User: A tryptophan in a helix of this bacterial amidohydrolase meets both a helix and the tail of a 67-residue minibinder. What surrounds it?

The target sequence is: MHLIDTHQHLWNLQQFPYAWCAGIPALNRSFLPGDYAAAAAGTGITRTVFVECDVDEPHALAEAQHIQSLASVSPAIAGIVASGRPENENFRTHLEALAQLPKVRGFRRVLHTQPDELSAQSRFIEHVRLLPEFGLSFDLCVLARQLPQAIALVDACPHVSFILDHAGVPDVKGRAFDPWREHLRALAERPNVACKLSGLVAYAGPDWTVADLQPWVEHVIACFGWDRVAWGGDWPVCTLGASLARWVEATRELTAGASESERARLFHRNAERLYRLEVASS

The starting binder is: MRALSREELRREFEEYKRRKPWLFGEFDDDDFDRIVEEYYEYVAETILAGGEIGPFPVFLKVRFYFF

Predicted structure:
């Protein structure tokens, strides 16, 4: 069964400064399409959705433009989740510029390092409400403790399609199941929210097992159902805890008891729907 | 840049925490001891990779990163 990777990162340190790299030595180098192709070889991944790499605001449009150019020669890049700042007064102008890029399908504002009240600002909410006009979803990138703020944002934007990154970043290593368990269930009661099954291994430590992941994965699927979950690689960040191939194998094992239709929804059908990816020619 | 001493780390940590209190829950001296240990592991890993030690605020920030 083929996969779509809904959470691919690529960065070129010769093109854009990513100052956060200096704090993570293993990631403080360029990760290019050729590196991804090598990491994904033999996994069954056929298409990807690129996600912005916490790029600084002045480079947000240029990052998306760069990936759009890469997609012209690497057609496996099927969608782009672009960066920007809804809190800025010029955000509509930014969305208009993104609209010139055919592969841009979603938007992300990283919230997990920002004040909790950022997403409660009236300007932020008003600007997030613009996303459907531009055919864009919103990737929710929050800490587990910020899930209540994510719920409030979702409730203020009932016509926006939201996609929760990394299951809301549960503390798998620390086994801090609650209150994440209750908050995730509450968020999933909103019909306009989907969840990425991604990012669980990057911070799980090198000794994690499939059994360690099982309670978290089961809860995600129980909350969102098979129609509102999508697989993501989180490469190269996942390499802090696993190769991309090992993560693919782990998720295949964790879902081996599901029907073929359920696995197809998780691994590729939901990604096509959520990000409105072009239908592959046969 | 050179590695900071524990005393320099305490000063930098308290300044960073003052600027960005929302990143921290209840942090105590045991939490600070863990940050110091992780910092020197980061320093060693950076040197072994042939890299340059970055600013401590950048090191602290990425502890809260989940891409």
């Amino acid at each position: 069964m083929h996969l779509i990777d809904t959470h691919q990162h690529l960065w070129n340190l010769q093109q854009f400064p990513y100052a956060w790299c200096a704090g993570i030595p293993a990631l403080n180098r360029s990760f290019l399409p050729g590196d991804y192709a090598a990491a994904a070889a033999g996994t069954g991944i056929t298409r990807t959705v690129f996600v912005e790499c916490d790029v600084d605001e002045p480079h947000a449009l240029a990052e998306a433009q760069h990936i759009q150019s890469l997609a012209s020669v690497s057609p496996a890049i099927a969608g782009i989740v672009a960066s920007g700042r809804p809190e800025n007064e010029n955000f509509r102008t930014h969305l208009e510029a993104l609209a010139q890029l055919p592969k841009v399908r979603g938007f992300r504002r990283v919230l997990h390092t920002q004040p909790d009240e950022l997403s409660a600002q009236s300007r932020f909410i008003e600007h997030v409400r613009l996303l459907p006009e531009f055919g864009l979803s919103f990737d929710l990138c929050v800490l587990a403790r910020q899930l209540p703020q994510a719920i409030a944002l979702v409730d203020a934007c009932p016509h926006v399609s939201f996609i929760l990154d990394h299951a809301g970043v549960p503390d798998v290593k620390g086994r801090a199941f609650d209150p994440w368990r209750e908050h995730l269930r509450a968020l999933a009661e909103r019909p306009n929210v989907a969840c990425k099954l991604s990012g669980l291994v990057a911070y799980a430590g090198p000794d994690w097992t499939v059994a360690d992941l099982q309670p978290w994965v089961e809860h995600v699927i129980a909350c969102f159902g098979w129609d509102r979950v999508a697989w993501g690689g989180d490469w190269p960040v996942c390499t802090l805890g696993a190769s991309l191939a090992r993560w693919v194998e782990a998720t295949r094992e964790l879902t081996a008891g599901a029907s073929e239709s359920e696995r197809a929804r998780l691994f590729h059908r939901n990604a096509e729907r959520l990000y409105r990816l072009e239908v592959a020619s046969s | 840049m050179r590695a900071l001493s524990r005393e320099e780390l305490r000063r930098e940590f308290e300044e960073y925490k003052r600027r960005k209190p929302w990143l921290f829950g209840e942090f105590d001296d045991d939490d600070f001891d863990r940050i110091v240990e992780e910092y020197y592991e980061y320093v060693a890993e950076t040197i072994l990779a042939g890299g340059e030690i970055g600013p401590f605020p950048v090191f602290l920030k990425v502890r809260f990163y989940f891409f």

Reply: That is the target's Trp20, against which the binder places Val58, Val62, Tyr65 and Phe67. The binder's tail also reaches a histidine-rich region of the target. Binder Tyr42 and Glu45 lie against target Pro25, while binder Trp22 and Leu23 meet the target loop around Thr113. All structures and outcomes here are computed, with no affinity measured.

User: What does F64L do to the starting design?

Reply: Predicted binding is reduced. Binder Phe64, in the third helix, makes a backbone hydrogen bond to target His112, whereas the leucine variant cannot be placed with confidence. The ring may help position the tail, but there are no reliable new contacts to check that against. The starting design remains the running best.

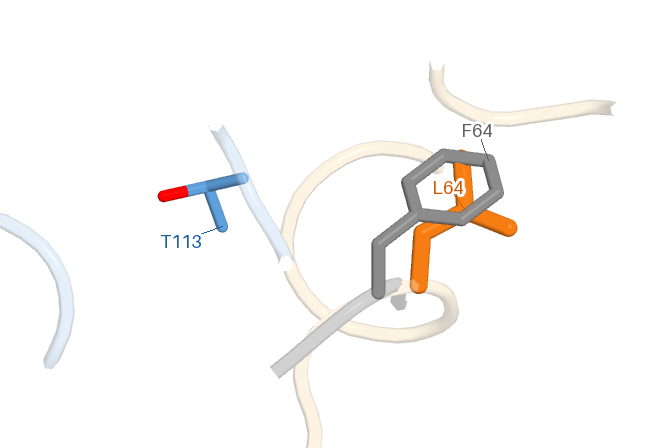
F64L is shown near target Thr113, with the old side chain gray, the new one orange and target residues blue. Here and below, any dashes link polar atoms that lie close in one sampled model; the text counts only contacts that most of the models share.

User: And G51L?

Reply: The modelled interface improves greatly. Gly51, in a binder loop, has no consistent contact with the target, while leucine rests against target Pro25 and Asn28. A nonpolar side chain suits the proline ring, and probably covers surface that glycine leaves open. This variant becomes the running best.

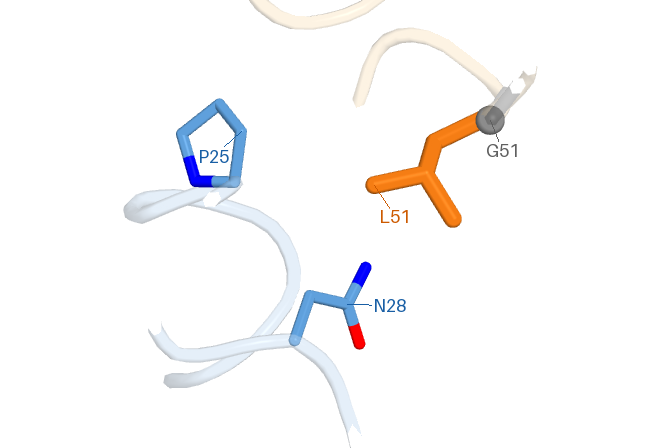
G51L is shown with target Pro25 and Asn28.

User: What happens with Y16N/F66V?

Reply: Predicted binding is stronger. Position 16, in the binder's first helix, makes no lasting target contact as either residue. In the tail, Phe66 lies against target Leu143, Val169 and Tyr203; valine keeps Val169 and the backbone hydrogen bond to His112, and now also nestles against that histidine.

Meanwhile, binder Lys61 trades a salt bridge with target Asp54 for contact with Thr113, and binder Trp22 loses its hydrogen bond to the target's Gln114 backbone. A smaller side chain may let the tail settle better, but neither substitution can be credited alone. Both carry forward.

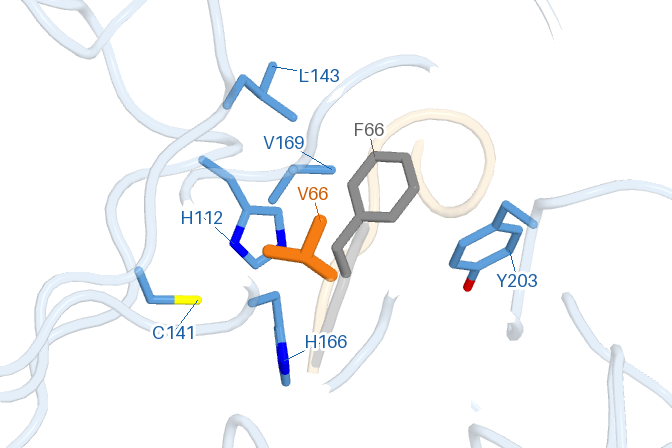
F66V is shown with target His112, Cys141, Leu143, His166, Val169 and Tyr203.

User: How does L23V fare?

Reply: It is predicted to be severely damaging. Leu23, in a binder loop, sits against target Thr113. Valine loses that contact and only grazes target Arg145. Both are hydrophobic, so the likely problem is shape: valine is shorter and branches closer to the backbone. Leu23 stays.

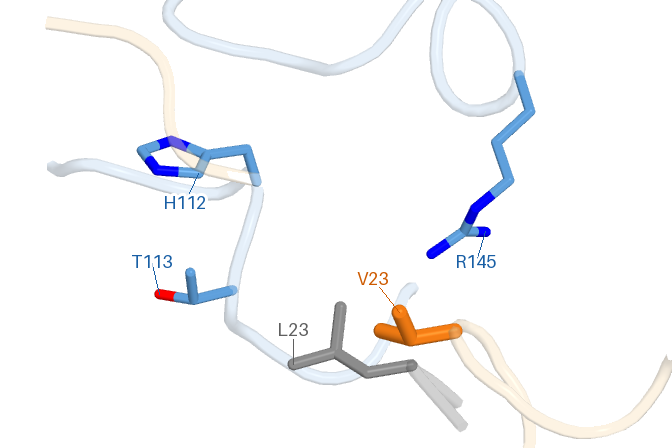
L23V is shown with target His112, Thr113 and Arg145.

User: What about V62S/Y65F?

Reply: The pair is expected to enhance affinity. In the binder's third helix, Ser62 gives up valine's contact with target Trp20, stays against Gly23 and Ile24, and adds a hydrogen bond to the Gly23 backbone. In the tail, Phe65 lacks tyrosine's hydroxyl and loses both the hydrogen bond and the packing with target Asp54. It gains Ile24 while keeping Trp20, Thr113 and the backbone bond to Tyr203.

Binder Phe64 also gains target Leu143, and binder Val66 gains target His166 but loses its backbone bond to His112. Serine plausibly suits an exposed backbone, and phenylalanine a nonpolar patch, though their contributions cannot be separated. Both join the running best.

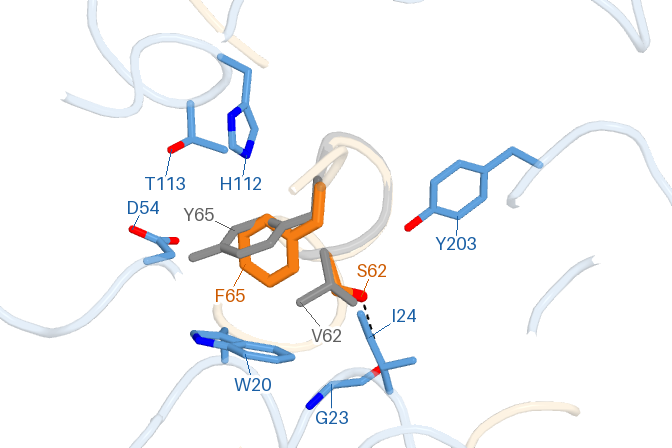
V62S/Y65F is shown with target Trp20, Gly23, Ile24, Asp54, His112, Thr113 and Tyr203.

User: What is the effect of E45I?

Reply: Predicted binding is essentially unchanged. Glutamate and isoleucine both lean on target Pro25 from the binder's second helix. The contact seems to need only some hydrocarbon, which either can supply. The running best keeps Glu45.

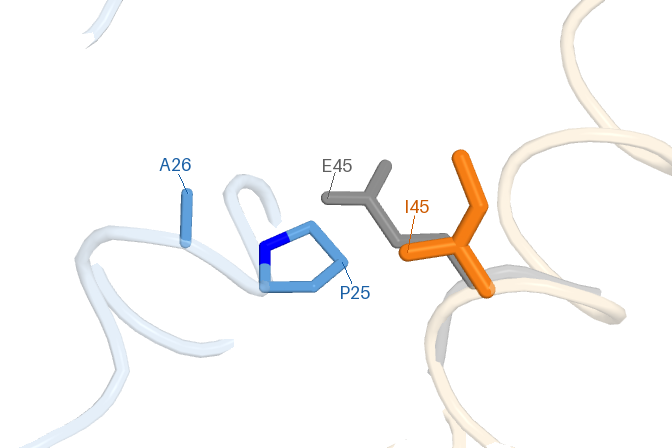
E45I is shown with target Pro25 and Ala26.

User: And S5T/A49E?

Reply: These are predicted to be tolerated, with no clear gain. Neither position 5, in a binder loop, nor position 49, in its second helix, has a persistent target contact before or after, so the added methyl group and charge probably have little to act on. Neither is retained.

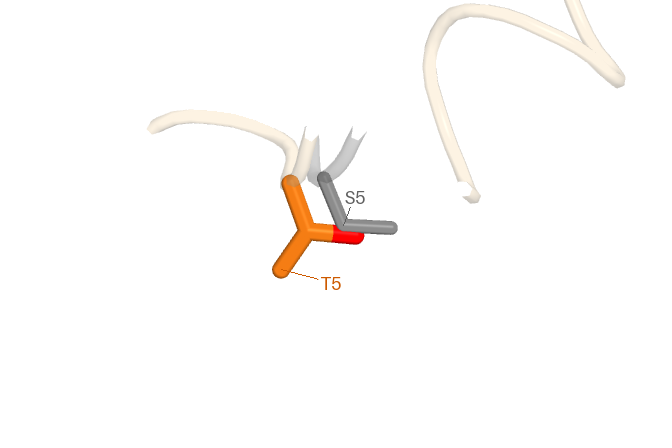
S5T is shown, with no target residue close enough to draw.

User: What comes of T46W?

Reply: The modelled interface deteriorates sharply. Thr46, in the binder's second helix, just brushes target Pro25. Tryptophan presses against target Ala22, Pro25 and Asn28, but binder Leu51 loses both Pro25 and Asn28. In the tail region, binder Phe64 loses target Leu143 and binder Val66 regains its backbone bond to His112. The bulky ring appears to displace a useful leucine from the same patch. Thr46 stays.

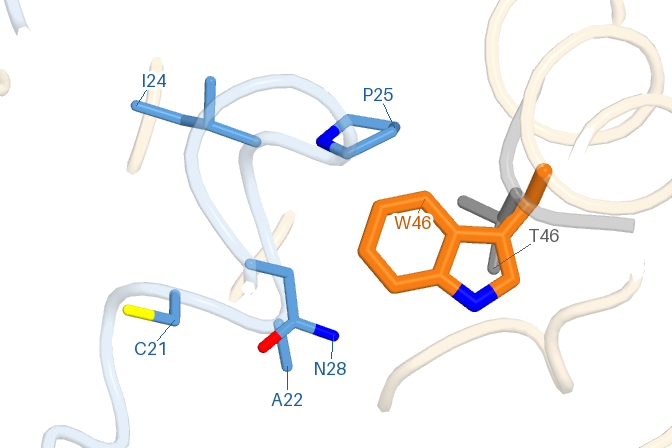
T46W is shown with target Cys21, Ala22, Ile24, Pro25 and Asn28.

User: How about W22S/K61H?

Reply: Predicted binding is much weaker. From its binder loop, Trp22 covers target Gln114 and Pro115 and hydrogen-bonds to the Thr113 backbone. Serine loses these, touching target Asp116 instead and keeping the backbone bond to Arg145. In the third helix, His61 hardly reaches target Thr113, where lysine makes firm contact. Losing the broad indole ring is a plausible cause, but both substitutions thin the contact with this target loop, so either could contribute. Both are dropped.

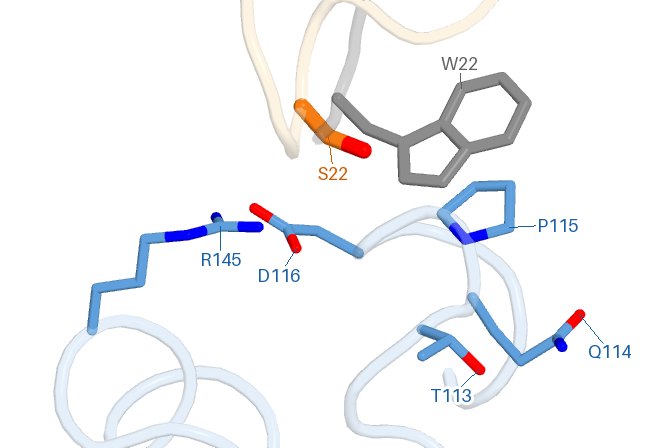
W22S is shown with target Thr113, Gln114, Pro115, Asp116 and Arg145.

User: What does R19E do?

Reply: The charge reversal leaves predicted binding about the same. Position 19, in the binder's first helix, does not engage the target consistently with either charge. Binder Val66 loses contact with target His166, at no evident cost. Arg19 remains.

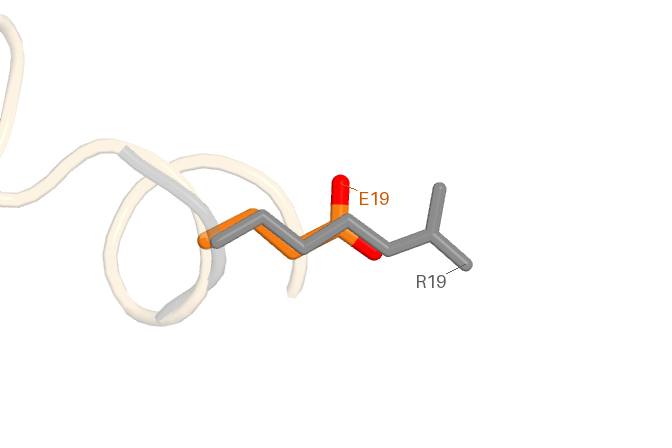
R19E is shown, with no target residue near enough to draw.

User: And G54P?

Reply: It is expected to reduce affinity greatly. Gly54, in a binder loop, skims target Ala22. Proline makes fuller contact there, but binder Val58 loses target Trp20 and binder Phe64 loses target Leu143. Proline's ring restricts the backbone, which may shift the helix that follows. Gly54 is kept.

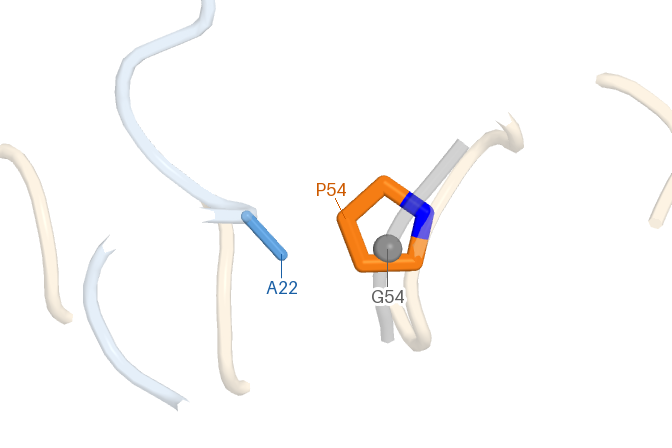
G54P is shown with target Ala22.

User: What about combining R19E/E45I?

Reply: The modelled interface is about as good as before, matching each substitution alone. Binder Glu19 still has no regular target partner, and binder Ile45 takes over glutamate's contact with target Pro25. The running best stands.

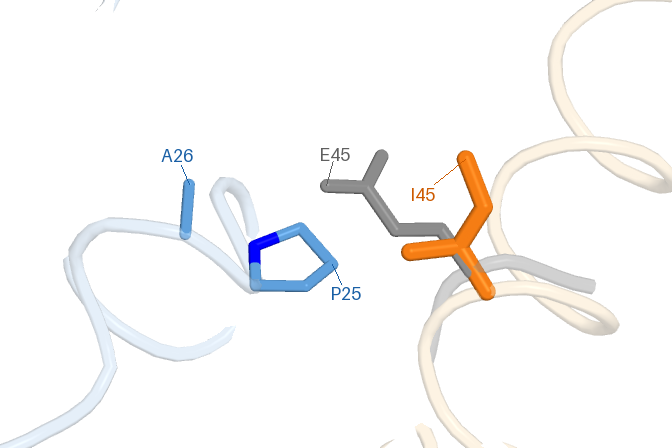
E45I, from the R19E/E45I variant, is shown with target Pro25 and Ala26.

User: How does L51F compare?

Reply: Predicted binding is weaker. Phenylalanine meets target Pro25 and Asn28 from the binder loop just as leucine does, so the contacts do not explain the difference. A flat, rigid ring may fit this patch less well than a branched aliphatic chain. Leu51 stays.

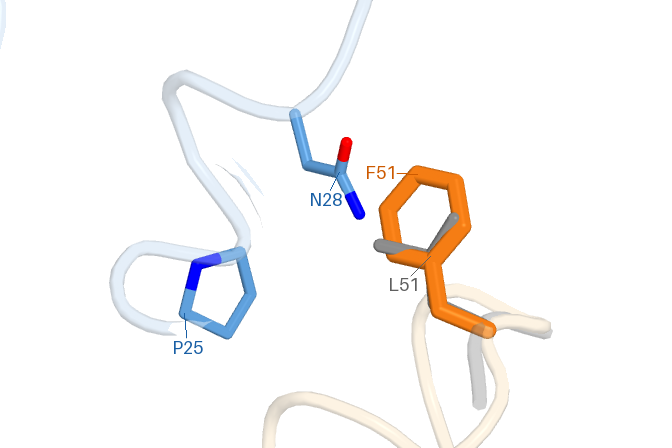
L51F is shown with target Pro25 and Asn28.

User: And S5T/R19E?

Reply: The pair is predicted to be neutral. Neither binder position holds a target contact before or after. Binder Phe64 loses target Leu143 and binder Val66 loses target His166, suggesting that these contacts are dispensable, and that losing Leu143 is unlikely to explain the T46W and G54P outcomes alone. The pair is not carried forward.

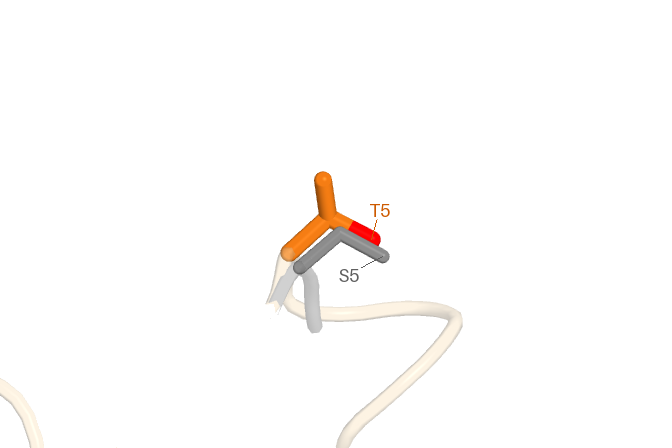
S5T, from the S5T/R19E variant, is shown without target residues, as none is close enough.

User: What happens with V58D?

Reply: Predicted binding is greatly reduced. Val58, in the binder's third helix, fits against target Trp20 and Ala22. Aspartate loses Trp20 and makes only glancing contact with target Ala19, Ala22 and Gly23. This nonpolar surface probably offers little to compensate a carboxylate for shedding water. Val58 is retained.

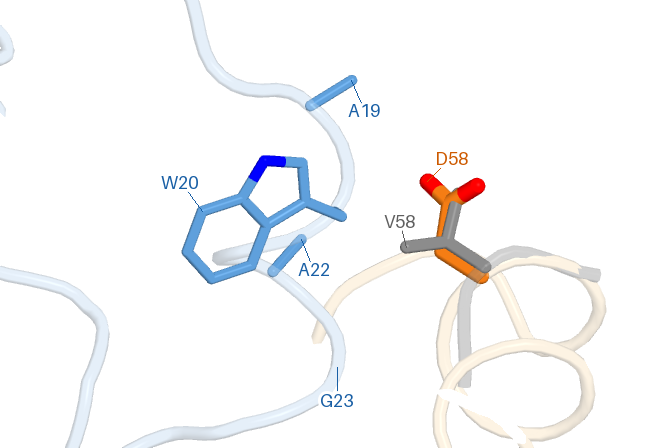
V58D is shown with target Ala19, Trp20, Ala22 and Gly23.

User: Which design is best overall?

Reply: The one carrying Y16N/G51L/V62S/Y65F/F66V. Its predicted binding is much stronger than the starting design's, and its interface is modelled with confidence.

Its sequence is: MRALSREELRREFEENKRRKPWLFGEFDDDDFDRIVEEYYEYVAETILAGLEIGPFPVFLKSRFFVF

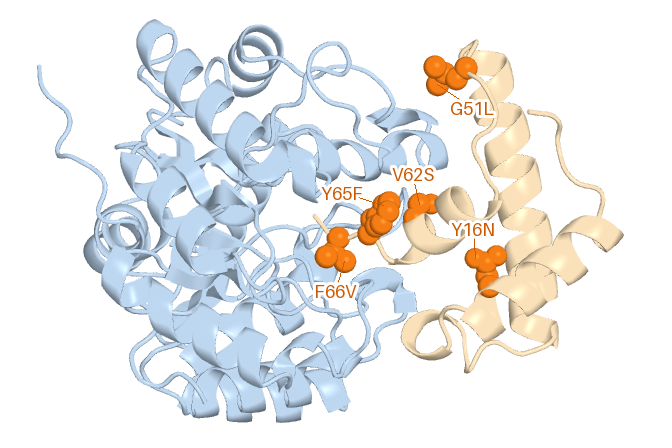
The whole final complex is shown with the target pale blue, the binder pale orange and side chains that differ from the start as orange spheres.

User: So what does this target want from a binder?

Reply: The predictions favor nonpolar side chains of the right size around the target's Trp20 and Pro25. Binder Val58 and Phe65 cover Trp20, and at position 51 leucine suits Pro25 and Asn28 better than glycine or phenylalanine. On the target's Thr113 loop, they favor binder Leu23, along with Trp22 and Lys61, which are tested only together.

A small hydroxyl-bearing residue at binder position 62, phenylalanine at 65 and valine at 66 belong to the best design, though each enters with another substitution. Binder Tyr42 hydrogen-bonds to the target's Ala22 backbone, and the backbone of binder Phe67 bonds to target His7, His9, Arg108 and His166, but neither position is varied. Binder positions 5, 19, 45 and 49 tolerate the substitutions tried.

The predictions disfavor a negative charge at binder position 58, a bulky ring at 46, proline at 54, a shorter side chain at 23 and, with less structural evidence, leucine for Phe64. In these models, a new contact is a poor trade when it comes with the loss of packing by Leu51 or Val58.